# Minibinder design against a Staphylococcus shinii hydrolase

The target is a metal-dependent hydrolase from Staphylococcus shinii.

Target sequence: MNYLSEIGVIEKEVLENNSTINIKDVSIEWVQLAEEIAFGFYIIANTQRILIIPDEIKNYKPSQKVKEVDVAILPFGSNEVNPVTHERILEAGILDGLGETRFDESVALAREINAKHTYFTHIEATESLNKSQLMMLEQQLKQSGLDATIAYDGLIIQI

Starting minibinder: NPNEPARVEIVLRRRAGIAVIIPSPDLAVLDVFPTDGRPPYRVRVPGDKRSIDAEIERIDEDLAQ

Computed backbone of the complex, before any changes:
């Protein structure tokens, strides 16, 4: 057994802002969000334009550079009220008091970006949405003009 | 089609965050974008599917505690 297969990880490094990664013509550019220390990531891979915003979308106004990307990956955000059943999940006002992203804010950002397809990720188990409700929510978004998937854990996007 | 180059993949994990997988026969590159405020980072692993999947699981476990 060679030692490379035994250790698994060969090398690990922190990516830096505006790093160019020239393996298979993949490039990554950091995108400033509304918070000074928060960033999204604009990626070009295999001629596809991809915007990844892992968190901290509140008050972000997307620039023209990231509009109509092929793929946007955005946080699902949180709900005080289940968006399908309308049952209360959390105390009214708690998300605003904590400065947490709301689902409707993430949807509004998705509409501003207007990607060819949007993935909402990082759905917390505490959102109390079952698979059927998530699928209904996807259909409602699509019917209203937002082509979106609410990602399950481990979903793979082929670029 | 066996002549097509291996595609770049993006894996969405609840805890590991978002991983962009850049395949190579020898070494794959994983660019990881955590959701917990940590800076993004790059990992190089052996290019076989088992090694890639194992590293994604390790990342997910590390982020879970």
């Amino acid at each position: 057994m060679n030692y490379l297969s035994e250790i698994g990880v060969i090398e690990k490094e922190v990516l830096e802002n505006n790093s160019t990664i020239n393996i298979k013509d993949v490039s990554i550019e950091w995108v400033q969000l509304a918070e000074e220390i928060a960033f999204g990531f604009y990626i070009i891979a295999n001629t596809q334009r991809i915007l990844i915003i892992p968190d901290e979308i509140k008050n972000y106004k997307p620039s023209q550079k990231v509009k109509e990307v092929d793929v946007a990956i955005l946080p699902f955000g949180s709900n005080e009220v289940n968006p399908v059943t309308h049952e209360r999940i959390l105390e009214a006002g708690i998300l605003d008091g904590l400065g947490e992203t709301r689902f409707d804010e993430s949807v509004a950002l998705a509409r501003e970006i207007n990607a060819k397809h949007t993935y909402f990720t990082h759905i917390e188990a505490t959102e109390s949405l079952n698979k059927s409700q998530l699928m209904m929510l996807e259909q409602q978004l699509k019917q209203s003009g937002l082509d979106a998937t609410i990602a399950y854990d481990g979903l793979i996007i082929q670029i | 089609n066996p002549n097509e180059p291996a595609r770049v993949e993006i894996v969405l994990r609840r805890r590991a965050g978002i991983a962009v997988i850049i395949p190579s026969p020898d070494l794959a590159v994983l660019d990881v974008f955590p959701t917990d405020g940590r800076p993004p980072y790059r990992v190089r692993v052996p290019g076989d599917k088992r090694s890639i999947d194992a590293e994604i699981e390790r990342i997910d476990e590390d982020l879970a505690q």

All structures and binding outcomes here come from computation rather than experiment.

## Round 1: A19S

A19S ranks lower than the starting design, which is the running best. Neither alanine nor serine holds a steady target contact from this spot in the binder's second strand, so local contacts do not explain the drop. Elsewhere, binder Arg7 loses its hydrogen bond to the backbone of target Ile159.

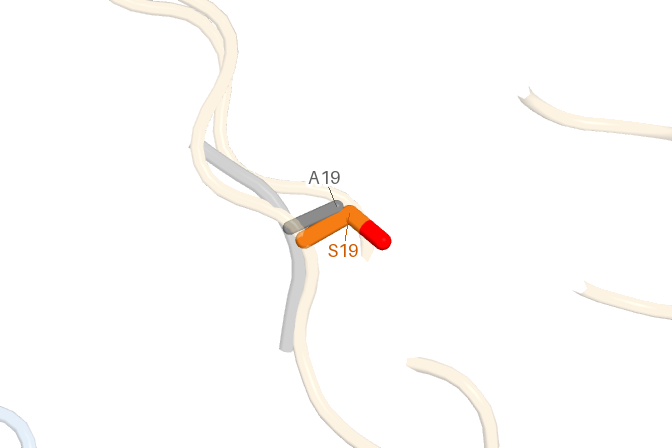
A19S, with the old side chain gray and the new one orange; target residues, blue in these close-ups, are too distant to appear. Each close-up shows one of several predicted models, with close polar atoms joined by dashes; only those that persist from model to model count as bonds in the text.

## Round 2: E9D

With E9D, the design ranks far lower than the running best. Glu9, in the binder's first strand, lies against target Ile156 and Gln158 and hydrogen-bonds to the latter. Aspartate keeps the charge but meets only Ile156, probably because it is too short to reach the glutamine.

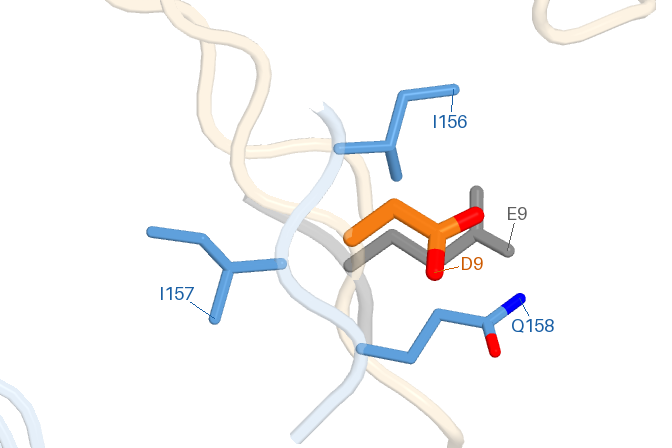
E9D beside target Ile156, Ile157 and Gln158.

## Round 3: L27K

L27K also ranks far lower. Leu27, in a binder loop, rests on target Ile10, whereas lysine only grazes target Val9. A charged, flexible side chain is likely a poor cover for this nonpolar patch.

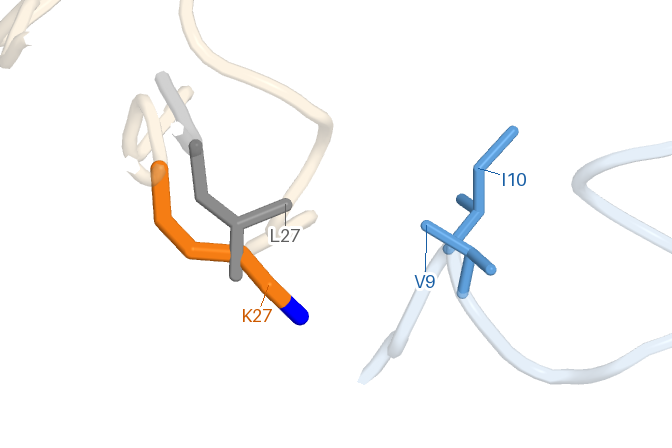
L27K with target Val9 and Ile10.

## Round 4: I10E

The I10E variant ranks far below the running best. Binder Ile10, in the first strand, nestles among target Ile50, Ile73, Ile157 and Ile159 and pairs its backbone with Ile157. Glutamate gives all this up and meets target Ala151 in an altered pose. Burying a charge among isoleucines is presumably too costly.

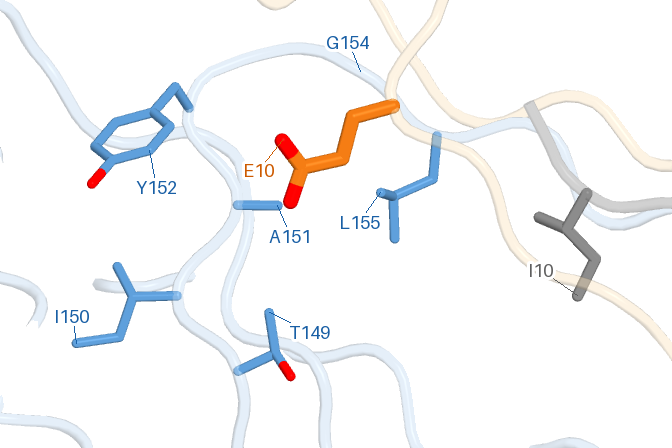
I10E near target Ile150, Ala151, Tyr152 and Leu155, with the old binder laid onto the new pose.

## Round 5: I18Q

I18Q ranks far lower as well. From the binder's second strand, Ile18 contacts target Ile52 and Ile73, while glutamine retains only Ile73. Its polar amide seems ill suited to this hydrophobic surface.

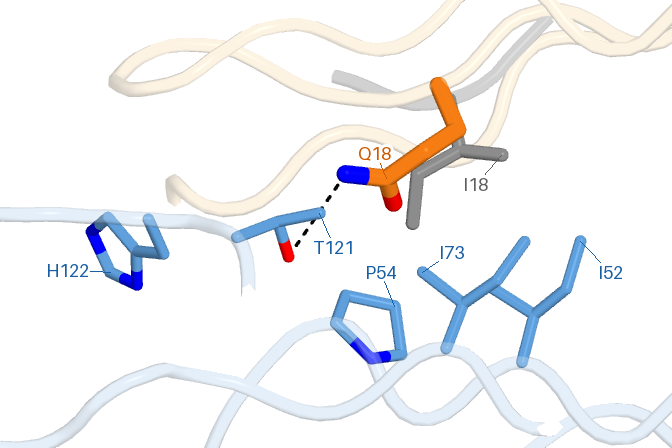
I18Q among target Ile52, Pro54, Ile73, Thr121 and His122.

## Round 6: Y41W

Y41W puts the design far lower in the ranking. Both rings lean on target Lys12 from the binder's fourth strand, so the local contact offers no explanation. Farther away, binder Glu9 stops packing against target Gln158 and binder Ile10 against target Ile157, suggesting that the larger ring shifts the overall fit.

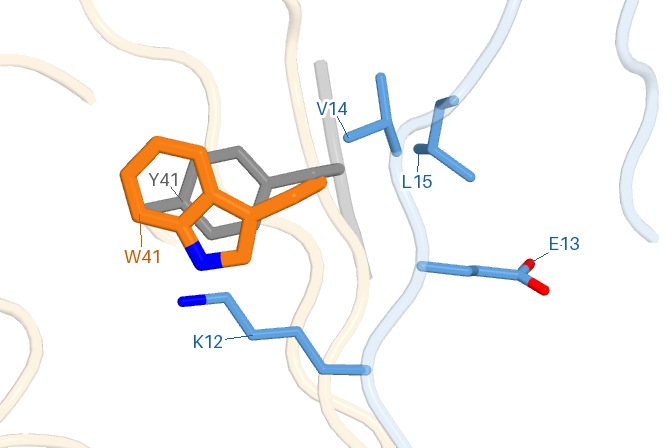
Y41W alongside target Lys12, Glu13, Val14 and Leu15.

## Round 7: E9M

E9M ranks lower than the running best. Methionine merely brushes target Ile156, Ile157 and Gln158 and lacks glutamate's hydrogen bond to Gln158. Taken with E9D, this suggests that binder position 9 needs both reach and a polar tip.

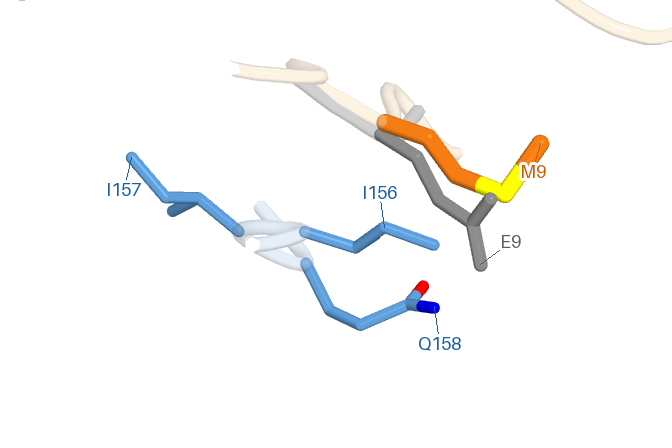
E9M next to target Ile156, Ile157 and Gln158.

## Round 8: R14L

The design ranks far lower with R14L. Arg14, in the loop after the binder's first strand, hydrogen-bonds through its backbone to target Asp153. The leucine variant has no reliably predicted placement on the target. Leucine could make the same backbone bond, so the cause is unclear, though this loop may need a polar side chain.

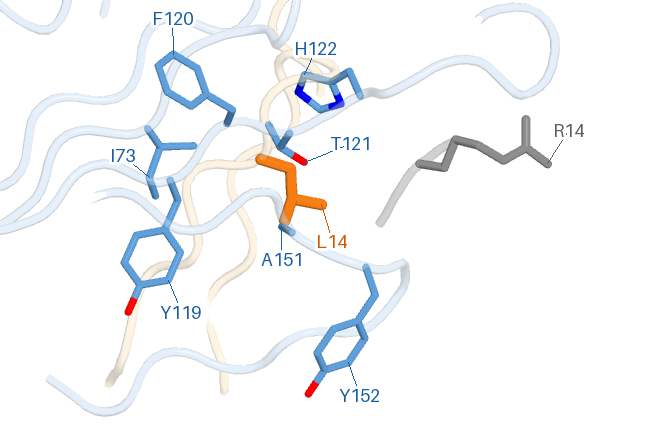
R14L laid onto the earlier design's pose, near target Tyr119, Thr121, His122 and Tyr152.

## Round 9: P40A

P40A ranks far lower than the running best. Pro40, in a binder loop, pairs its backbone with target Leu15 and sits against Leu15, Trp30 and Phe41. Alanine keeps all but the Phe41 contact, while binder Ile10 slips off target Ile157 and Ile159. Proline's ring may both fill this aromatic nook and stiffen the loop.

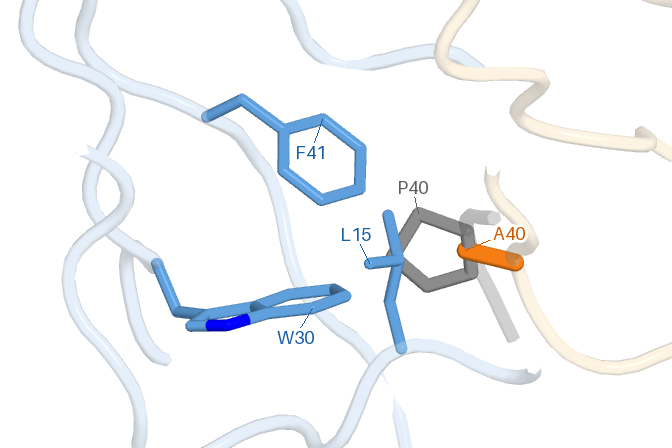
P40A facing target Leu15, Trp30 and Phe41.

## Round 10: T35W

T35W comes out far lower in rank. Thr35, in a binder loop, touches target Pro54 and His122, and tryptophan adds Thr121. However, binder Ile10 loses target Ile157 and binder Ile18 loses target Ile73, so the extra bulk may pry apart more valuable packing.

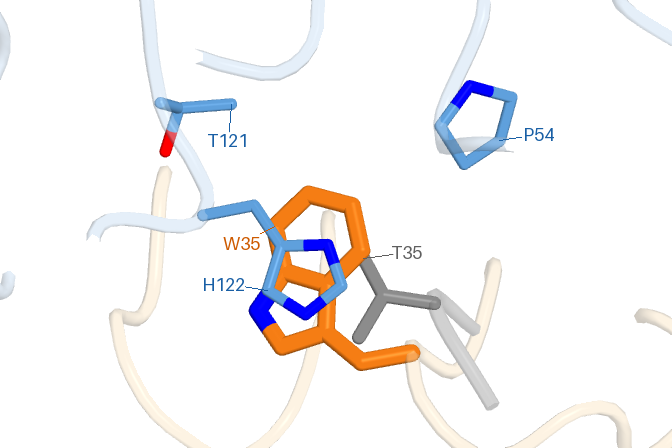
T35W with target Pro54, Thr121 and His122.

## Round 11: P34D

With P34D, the design again ranks far lower. Pro34, in the binder's third strand, only skims target Pro54, and aspartate finds no lasting partner. Binder Ile10 also loses target Ile157 and Ile159. The proline may matter more for the binder's shape than for direct contact.

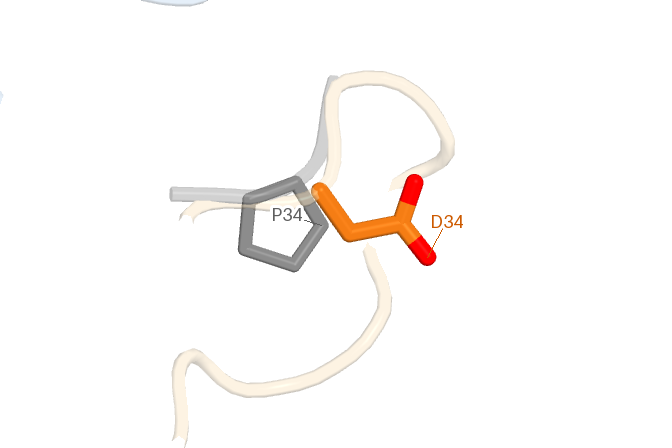
P34D, with no target residue near enough to be drawn.

## Round 12: R42K

R42K ranks far below the running best. Arg42, in the binder's fourth strand, pairs its backbone with target Glu13 and lies against Leu15. With lysine, the complex cannot be modelled with confidence. Since the charge is unchanged, arginine's length or flat guanidinium group may be what counts.

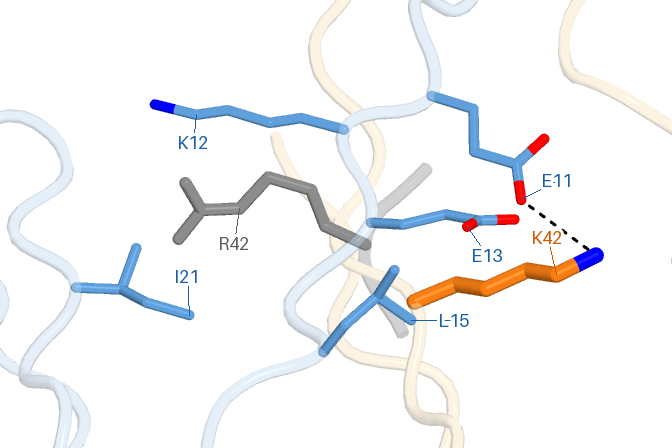
R42K near target Glu11, Glu13, Leu15 and Ile21.

## Round 13: D31I

D31I ranks higher and becomes the running best. Asp31, in the binder's third strand, holds a charge against target Leu15 and Ile28. Isoleucine instead meets target Ile23 and Ile28, and binder Val29 now reaches Ile23 too. The gain plausibly comes from matching a hydrophobic surface with a nonpolar, β-branched residue that also suits a strand.

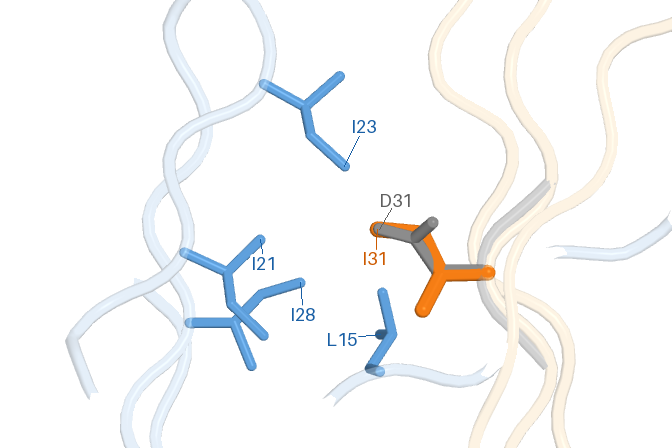
D31I among target Leu15, Ile21, Ile23 and Ile28.

## Round 14: P40M

Added to D31I, P40M ranks lower than the running best, so proline stays. Methionine preserves proline's contacts with target Leu15, Trp30 and Phe41 and adds Ile28. Since both alanine and methionine fall short, proline's rigidity probably matters beyond the surface it covers.

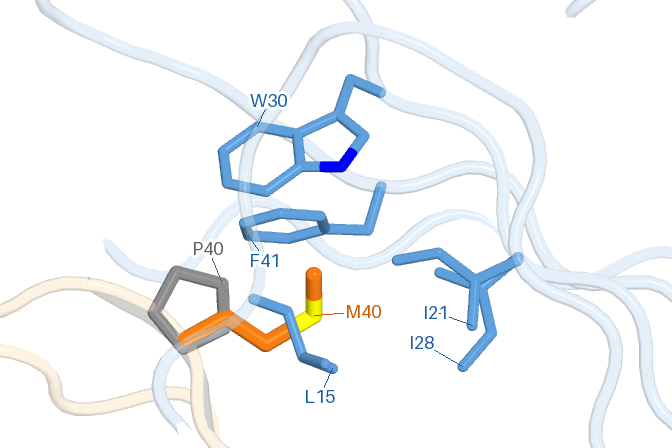
P40M surrounded by target Leu15, Ile21, Ile28, Trp30 and Phe41.

## Round 15: E55A

E55A ranks higher and joins D31I in the running best. In the binder's helix, Glu55 lightly touches target Val9, and alanine lightly touches target Ile10. Alanine favors helices and removes a charge near nonpolar residues, either of which may help.

The binder's N-terminal segment also rearranges: Glu4 and Ala6 gain backbone hydrogen bonds to target Lys24 and Asp25, respectively. Binder Arg7 loses its bond to target Ile159, as it does in many lower-ranking variants, so that bond appears dispensable.

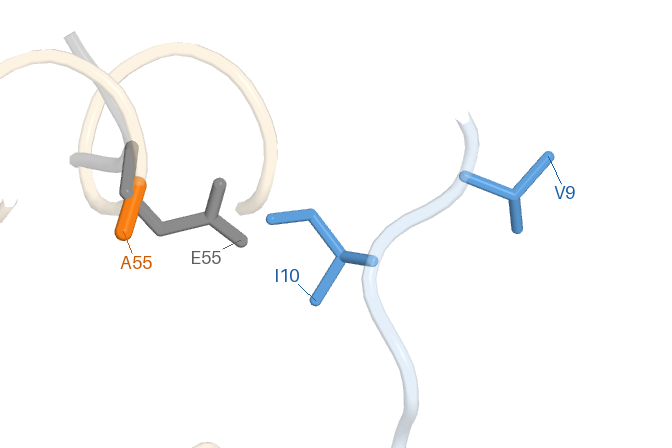
E55A beside target Val9 and Ile10.

## Round 16: R14Q

R14Q ranks about level with the running best and is not carried forward. Glutamine keeps the backbone bond to target Asp153 and adds a hydrogen bond to the backbone of target Ile123, while binder Ile10 loses target Ile52. Set against R14L, which was made on the starting design, this suggests that polarity matters more here than positive charge.

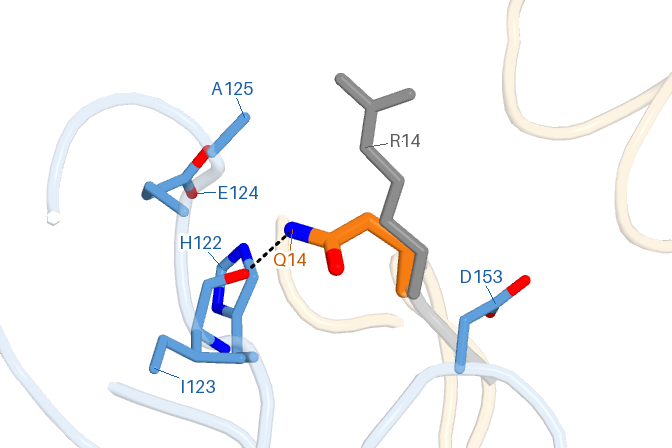
R14Q with target His122, Ile123, Glu124, Ala125 and Asp153.

## The resulting design

The overall best is D31I+E55A, which ranks far higher than the starting design and has a confidently predicted interface.

Final sequence: NPNEPARVEIVLRRRAGIAVIIPSPDLAVLIVFPTDGRPPYRVRVPGDKRSIDAAIERIDEDLAQ

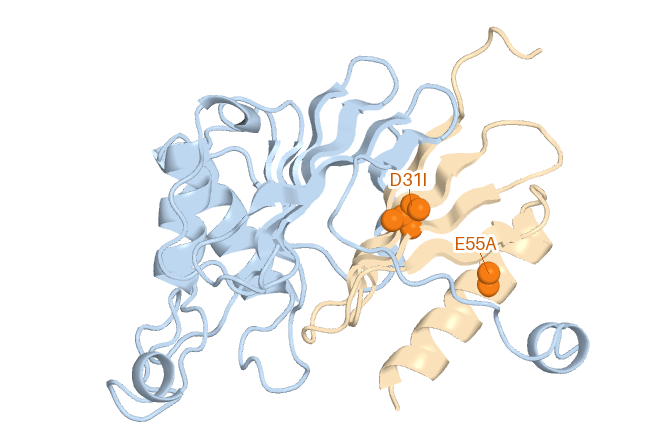
The whole final complex, with the target pale blue, the binder pale orange and the D31I+E55A side chains as orange spheres.

## What this target wants

The predictions favor a binder that pairs its backbone with the target along Gly154 to Ile159 and along Glu13 to Leu15, with nonpolar side chains covering the surface between them.

In the binder's first strand, position 10 suits a hydrophobic residue, with isoleucine fitting among target Ile50, Ile52, Ile73, Ile157 and Ile159. Position 9 favors glutamate, which reaches target Gln158, and position 14 accepts arginine or glutamine. Along the other edge, the predictions prefer binder Pro40 against target Trp30 and Phe41, followed by Tyr41 and Arg42.

Between these edges, binder position 31 favors isoleucine against target Leu15, Ile23 and Ile28. Binder Val8, Leu12 and Phe33 add hydrophobic packing, though no substitution tests them. Nonpolar residues also fare better at binder positions 18, 19, 27 and 55, even where direct contact is slight or absent.

The predictions disfavor charged or polar groups on the target's hydrophobic patches, tryptophan at binder positions 35 and 41, and the tested replacements for binder Pro34 and Pro40. Conservative swaps such as E9D and R42K can be costly, and extra contacts alone do not ensure stronger predicted binding.